User: How does this nanobody sit on its target, a (2Fe-2S)-binding protein from the Terrabacteria group?

Target: MPGQPQEYHVGHISEFPANSHKVVKVAGRSIGIFHIKGQWYGLPNICPHQLGPLCEARELTGTIVATKETNWQRQWAYEGEVVRCPWHGLEFHVPTGQCLALPGIRLRCYKVIIDGEQVRVRL

Starting nanobody: EVQLQASGGGLVQAGGSLRLSCAASRSAPGILISGWYRQAPGKQRELVASIISSGATYYPDSVKGRFAISRDNAENTVYLQMNSLKPEDTAVYYCNTADRGGRQFWGQGTQVTVSS

Backbone model:
Amino acid sequence: MPGQPQEYHVGHISEFPANSHKVVKVAGRSIGIFHIKGQWYGLPNICPHQLGPLCEARELTGTIVATKETNWQRQWAYEGEVVRCPWHGLEFHVPTGQCLALPGIRLRCYKVIIDGEQVRVRL
Amino acid sequence: EVQLQASGGGLVQAGGSLRLSCAASRSAPGILISGWYRQAPGKQRELVASIISSGATYYPDSVKGRFAISRDNAENTVYLQMNSLKPEDTAVYYCNTADRGGRQFWGQGTQVTVSS
């Protein structure tokens, strides 16, 4: 079949409370669904370190950054938006899929769609 | 659908070398990591080498310095060079590739047997 995106039902909205995340399996993929700060994100449940289960982390956190925008001063950033792989602690920014320690590594983000009380993910 | 074919196994005496190949049936866009795993009878499958998209490699202590993973993107093939083989390296070896979207592809195993 042509490679058109597909939307899959992953649960009722009540299964995804505010400020929570959980892993779902859809179309042979393991995907973390994040409901944080009023927004919805999908991230693959995979860490490049030994294929660890990235999105099975219990809590989200922030991280320390030093960027051009902070004049290279250390600042706490992304509070509640960082998932840390439970195996070896590699950190990913959930909204973007960006690995924070490895700039060349970015996971694909899956679009999460709220249709009434249904949560769907676009693959 | 991407399929992986692992090959290059066989019987070798201790101290010898083998080179395993893992060929993909077609190019796989967005590769995040490729790796080699092994499973001996009665044991859990264990990672022996991995290479991420940036080219960085990882090896557990049991094989570090003896095994080397590499990738040929033009041939859609990942290699495992195994040197200084020991009887405890005897196992079925499997290759794996995962993409940035979390899809995983596993090859069929190839038997490596190291005799004393």

Advisor: All structures and binding effects here are computed, not measured, and numbering is sequential along each chain. CDR1's L32 lies against target P48, I105 and L107, with I33 also on P48. Framework Y37 and L47 cover target L51 and Q50, and CDR2's Y58 hydrogen-bonds to Q50. CDR3 runs along target R106, R108 and Y110 and reaches I46 and R29. Each design is compared with the best so far, the incumbent.

User: Do Y58->N, N96->R and G101->N undermine what the start does well?

Advisor: Yes, predicted binding suffers. No reliable pose emerges, so the fate of Y58's bond to target Q50 and G101's backbone bond to target Y110 is unclear. No single mutation can be blamed.

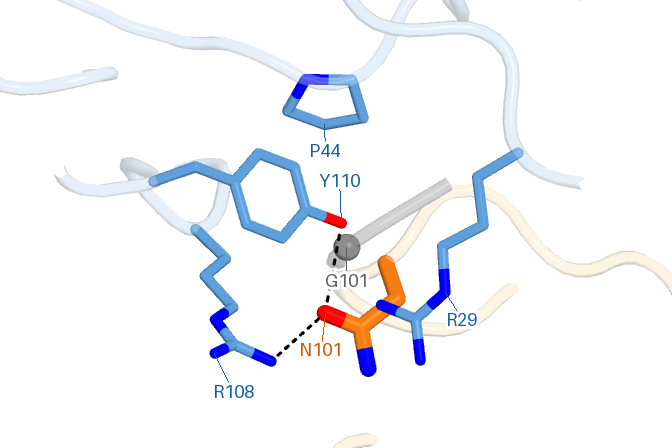
G101->N near target R29, R108 and Y110, with the old side chain gray, the new orange and target residues blue. Here and below, any dashes link polar atoms that lie close in one sampled model; the text follows the consensus of the predictions, so the two can differ.

User: Does G101->D alone enhance binding?

Advisor: No, it reduces predicted binding. Glycine's backbone bonds to target Y110, but the aspartate design has no dependable placement to explain the loss.

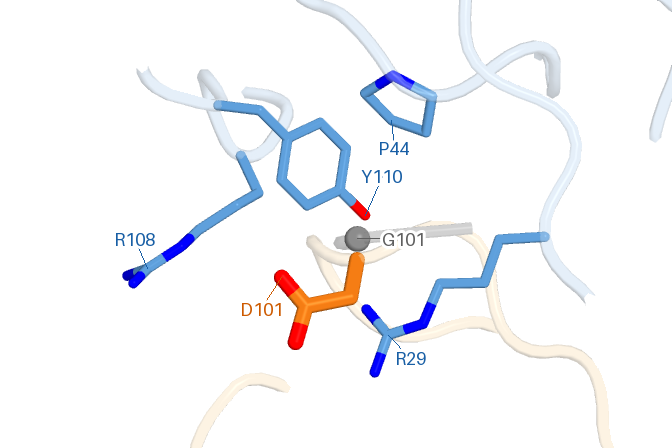
G101->D near target R29, R108 and Y110.

User: Is Y58->I expected to raise or lower affinity?

Advisor: It is expected to lower it. The pose is uncertain, though isoleucine's side chain cannot make tyrosine's hydrogen bond to target Q50, which may matter.

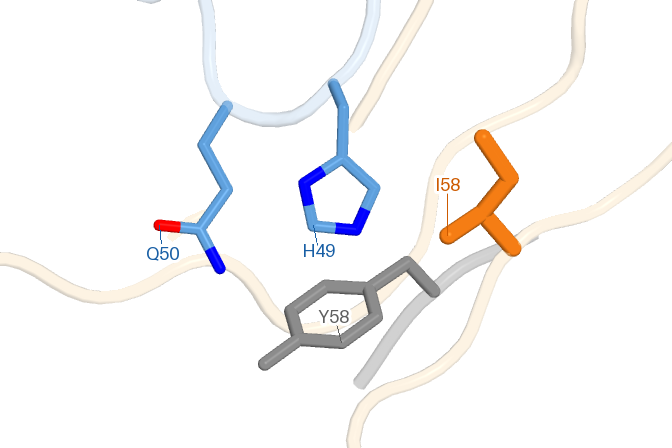
Y58->I near target H49 and Q50.

User: Do I52->L and S54->V in CDR2 undermine the incumbent?

Advisor: No, they are predicted to build on it. Both original residues only graze the target. Now L52 rests on target P48, and V54 on G104 and I105, plausibly covering more nonpolar surface. The pair carries forward, sharing the credit.

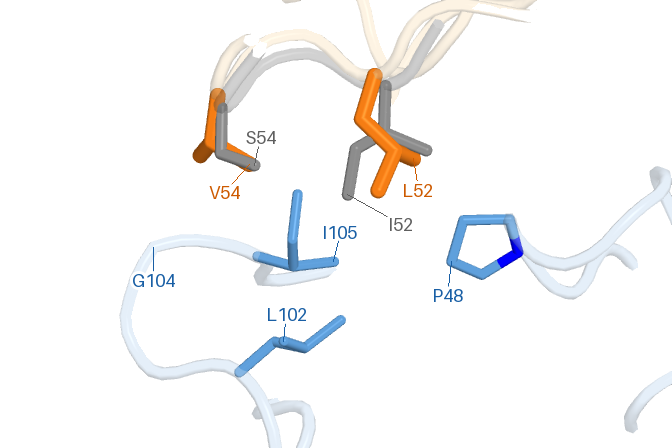
I52->L and S54->V near target P48, G104 and I105.

User: Does R100->N in CDR3 enhance binding?

Advisor: Yes, in the model, and it stays. Arginine leans on target L107, whereas asparagine hydrogen-bonds to the backbone of target R106. Both pair backbones with target R108. Shedding positive charge beside these arginines may also help.

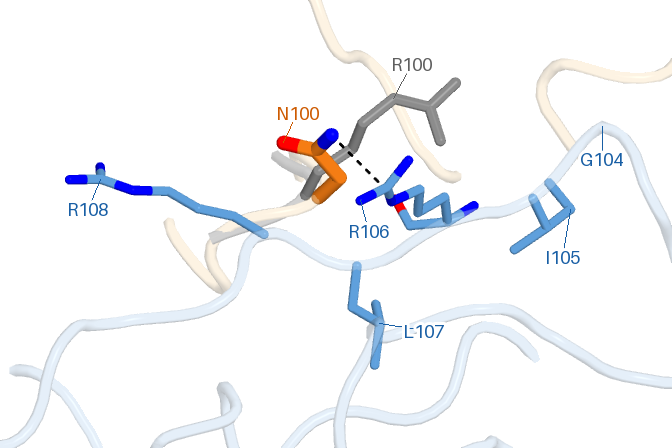
R100->N near target R106, L107 and R108.

User: On this incumbent, is G101->D expected to help or hurt affinity?

Advisor: It is expected to hurt. Aspartate adds salt bridges to target R29 and R108 and more contact with Y110. However, binder L32 leaves target L107 and binder R103 stops resting on R29, which may outweigh those gains.

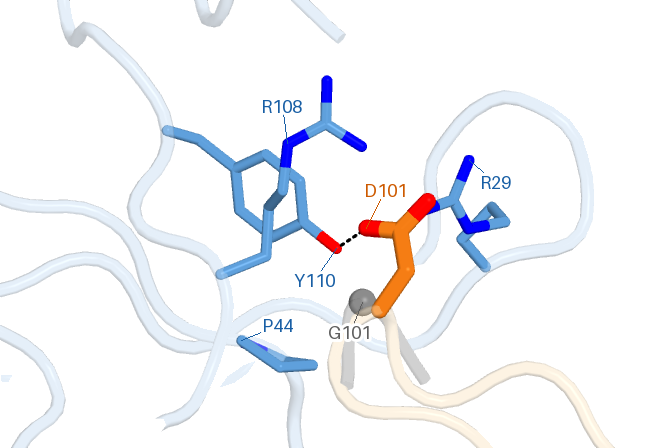
G101->D beside target R29, P44, R108 and Y110.

User: Does L32->V undermine the incumbent?

Advisor: Yes, severely, by prediction. Leucine spans target P48, I105 and L107, while the shorter valine reaches only P48. Binder Y37 gains contact with target L51, but N100 loses its bond to target R106. Reach across this hydrophobic patch seems important.

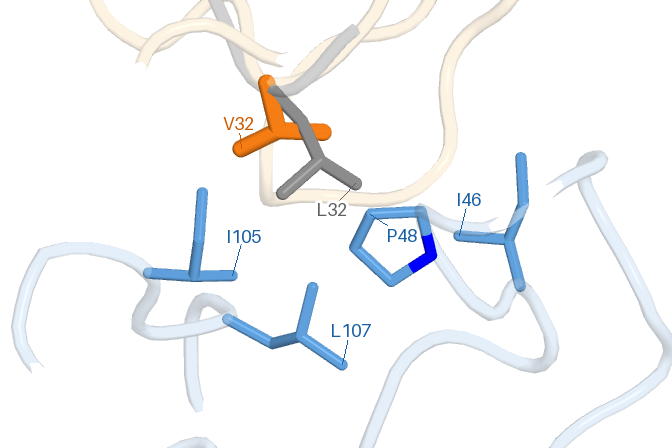
L32->V near target P48, I105 and L107.

User: Does L32->Y enhance binding?

Advisor: No, modelled binding falls. Tyrosine keeps leucine's partners, adds target I46 and C47, and hydrogen-bonds to I46's backbone. Those contacts do not explain the decline, though the ring may be too bulky.

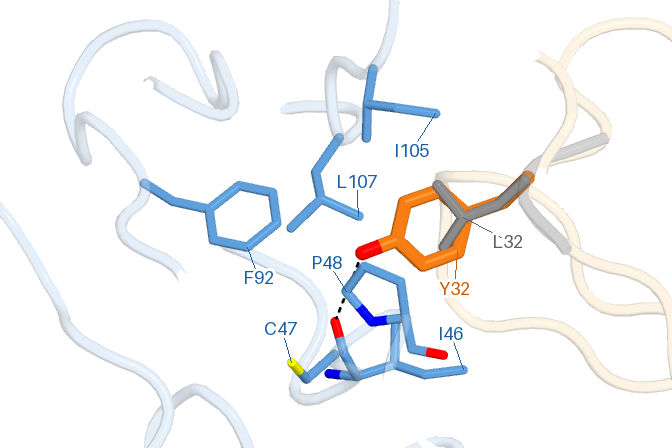
L32->Y near target I46, C47, P48, I105 and L107.

User: Is A98->I in CDR3 expected to strengthen or weaken affinity?

Advisor: It is expected to weaken it. Isoleucine presses on target I46 and L51, which alanine only brushes. Binder N100 settles against target R108, but L47 leaves target Q50, suggesting that the bulk shifts the nanobody.

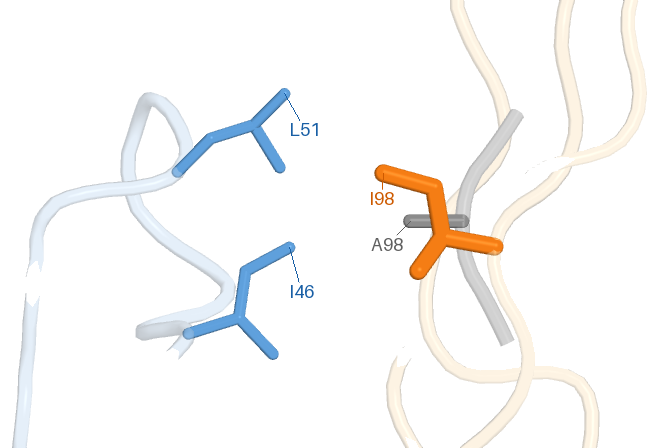
A98->I near target I46 and L51.

User: Do V54->L and G102->D undermine the incumbent?

Advisor: Yes, the predicted loss is large, with no trustworthy pose. In the incumbent, V54 meets target G104 and I105, and G102 skims target P44 and I46. Either spot may lack room.

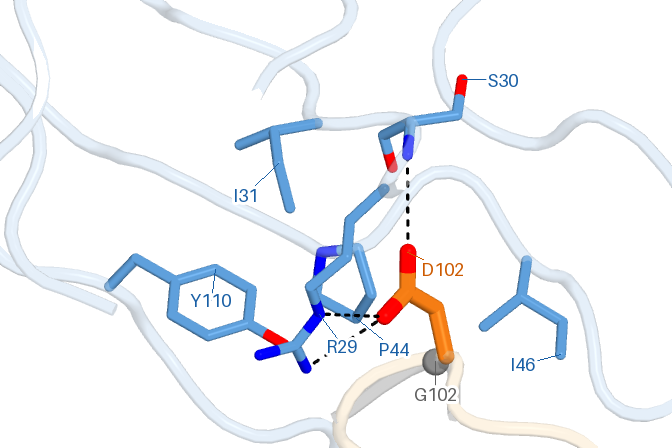
G102->D near target R29, P44 and I46.

User: Do S53->N, D99->L and G101->D together enhance binding?

Advisor: Yes, computed binding improves, and all three carry forward. D101 keeps the backbone bond to target Y110, forms a salt bridge with R29 and lies against R108. Binder L52 gains target I105. Position 53 still only grazes the target, and 99 makes no lasting contact. Since G101->D alone fares worse, its companions matter, perhaps because removing D99's nearby charge helps the loop accommodate D101.

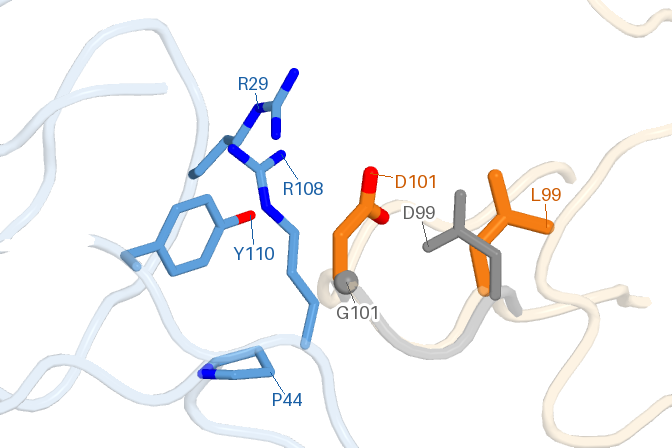
G101->D and D99->L, with target R29, R108 and Y110.

User: Are A56->I and Y58->I expected to raise or lower affinity?

Advisor: They are expected to lower it. I56 reaches target L102, which alanine does not, while position 58 trades faint contact with target Q50 for faint contact with H49. The contacts give no clear cause, though Y58->I also fares worse alone.

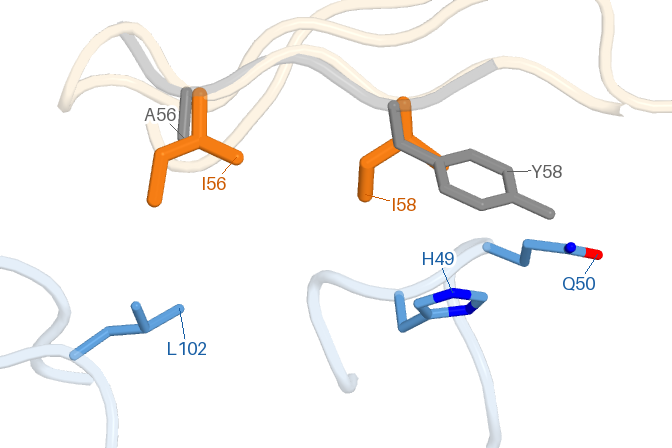
A56->I and Y58->I near target H49, Q50 and L102.

User: Does I33->V undermine the incumbent?

Advisor: No, it improves on it in the predictions and is kept. Both side chains rest on target P48, so the contacts leave the gain unexplained. The smaller one may simply fit more easily.

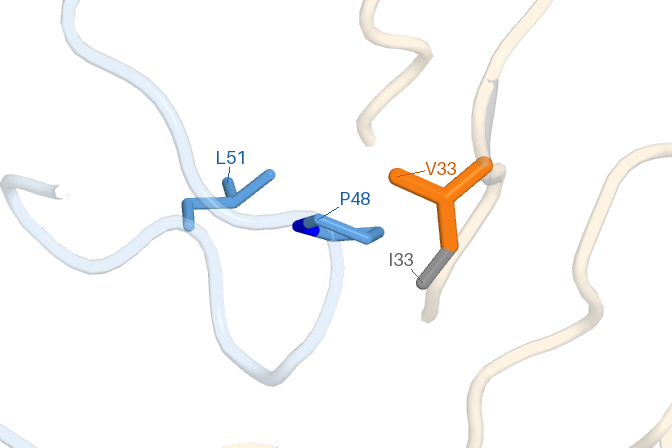
I33->V near target P48 and L51.

User: Does D101->L enhance binding?

Advisor: No, predicted binding drops sharply. Leucine keeps the backbone bond to target Y110 and lies against R108 and Y110, but loses the salt bridge to R29. Nonpolar contact seems a poor replacement for charge beside these arginines.

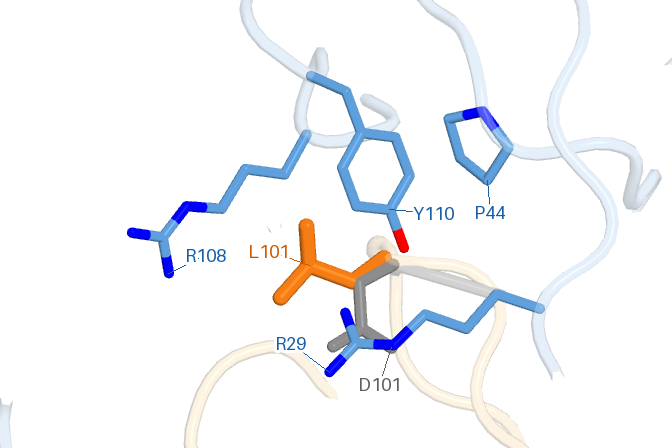
D101->L near target R29, R108 and Y110.

User: Are A98->M and N100->H expected to help or hurt affinity?

Advisor: They are expected to hurt it badly. Methionine extends beyond alanine's light touch to target I46, C47, P48 and L51. Histidine keeps the backbone pairing with target R108 and also leans on it, while binder L32 gains target I105. Crowding at 98 would fit the A98->I result, but either mutation could be responsible.

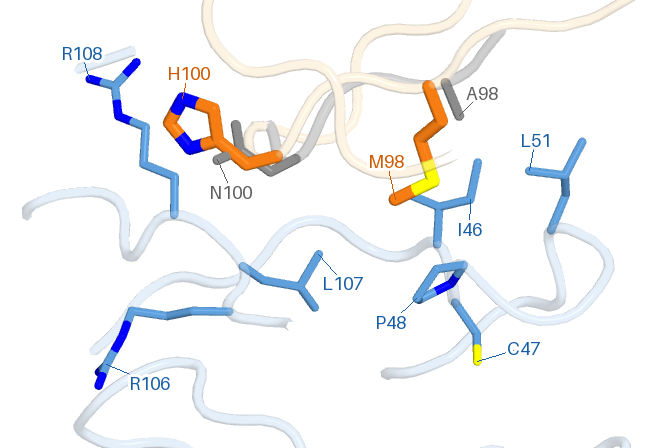
A98->M and N100->H near target I46, P48, L51 and R108.

User: Do R103->Q and Q104->W undermine the incumbent?

Advisor: Yes, modelled binding weakens. Glutamine stays against target R29 without arginine's like charge, and tryptophan keeps position 104 on target I46. However, binder Y37 and W106 both leave target L51, possibly displaced by the large ring.

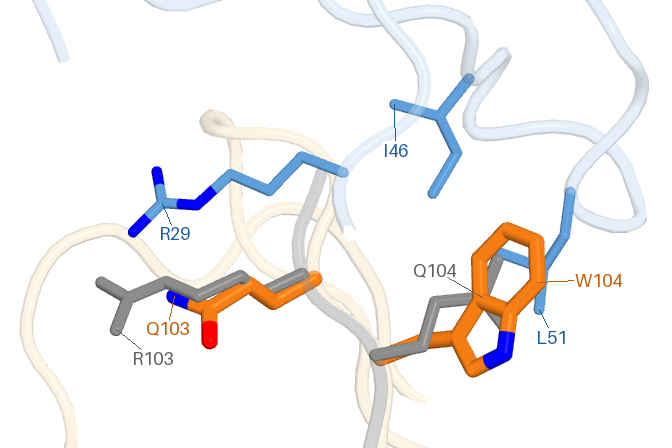
R103->Q and Q104->W near target R29, I46 and L51.

User: Do V33->M and G102->W enhance binding?

Advisor: No, they greatly reduce predicted binding, and no convincing pose remains. Both enlarge small residues, V33 on target P48 and G102 beside target P44 and I46, so crowding at either is plausible.

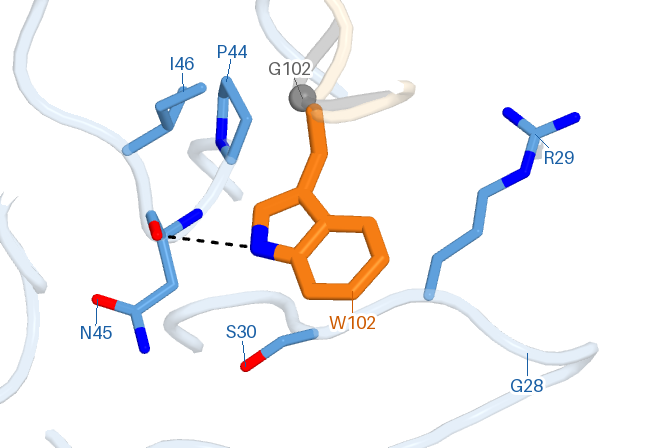
G102->W near target R29, P44 and I46.

User: Which design comes out best?

Advisor: The one carrying I33->V, I52->L, S53->N, S54->V, D99->L, R100->N and G101->D. It is predicted to bind far better than the start, with a confidently modelled interface.

Best design: EVQLQASGGGLVQAGGSLRLSCAASRSAPGILVSGWYRQAPGKQRELVASILNVGATYYPDSVKGRFAISRDNAENTVYLQMNSLKPEDTAVYYCNTALNDGRQFWGQGTQVTVSS

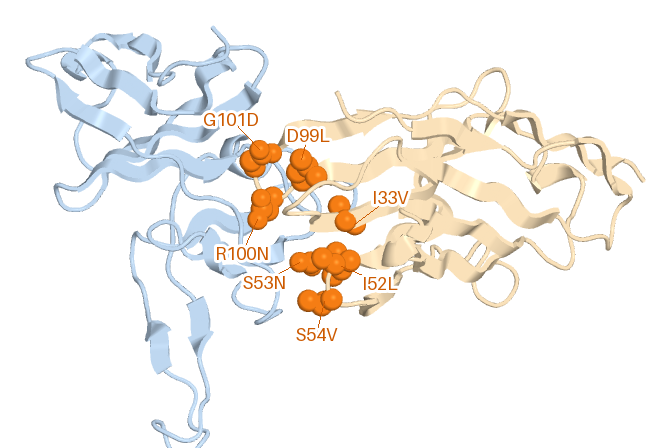
The whole complex, with the target pale blue, the binder pale orange and side chains that differ from the start as orange spheres.

User: What does this target want from a binder?

Advisor: The predictions favor modest aliphatic side chains over the target's P48, I105 and L107 patch: leucine at binder positions 32 and 52, and valine at 33 and 54. Binder Y37 and W106 cover target L51, L47 meets target Q50, and Q104 meets target I46.

Along the target's basic edge, they favor asparagine at 100, pairing backbones with R108, and aspartate at 101, reaching R29 and Y110. That aspartate helps only in the company of N53 and L99.

They disfavor shortening or enlarging L32, adding bulk at 98, putting leucine at 101 and replacing Y58. Designs that replace G102 or put tryptophan at 104 also fare worse, though those mutations are never isolated. Extra contacts alone are a poor guide, especially when existing ones are lost.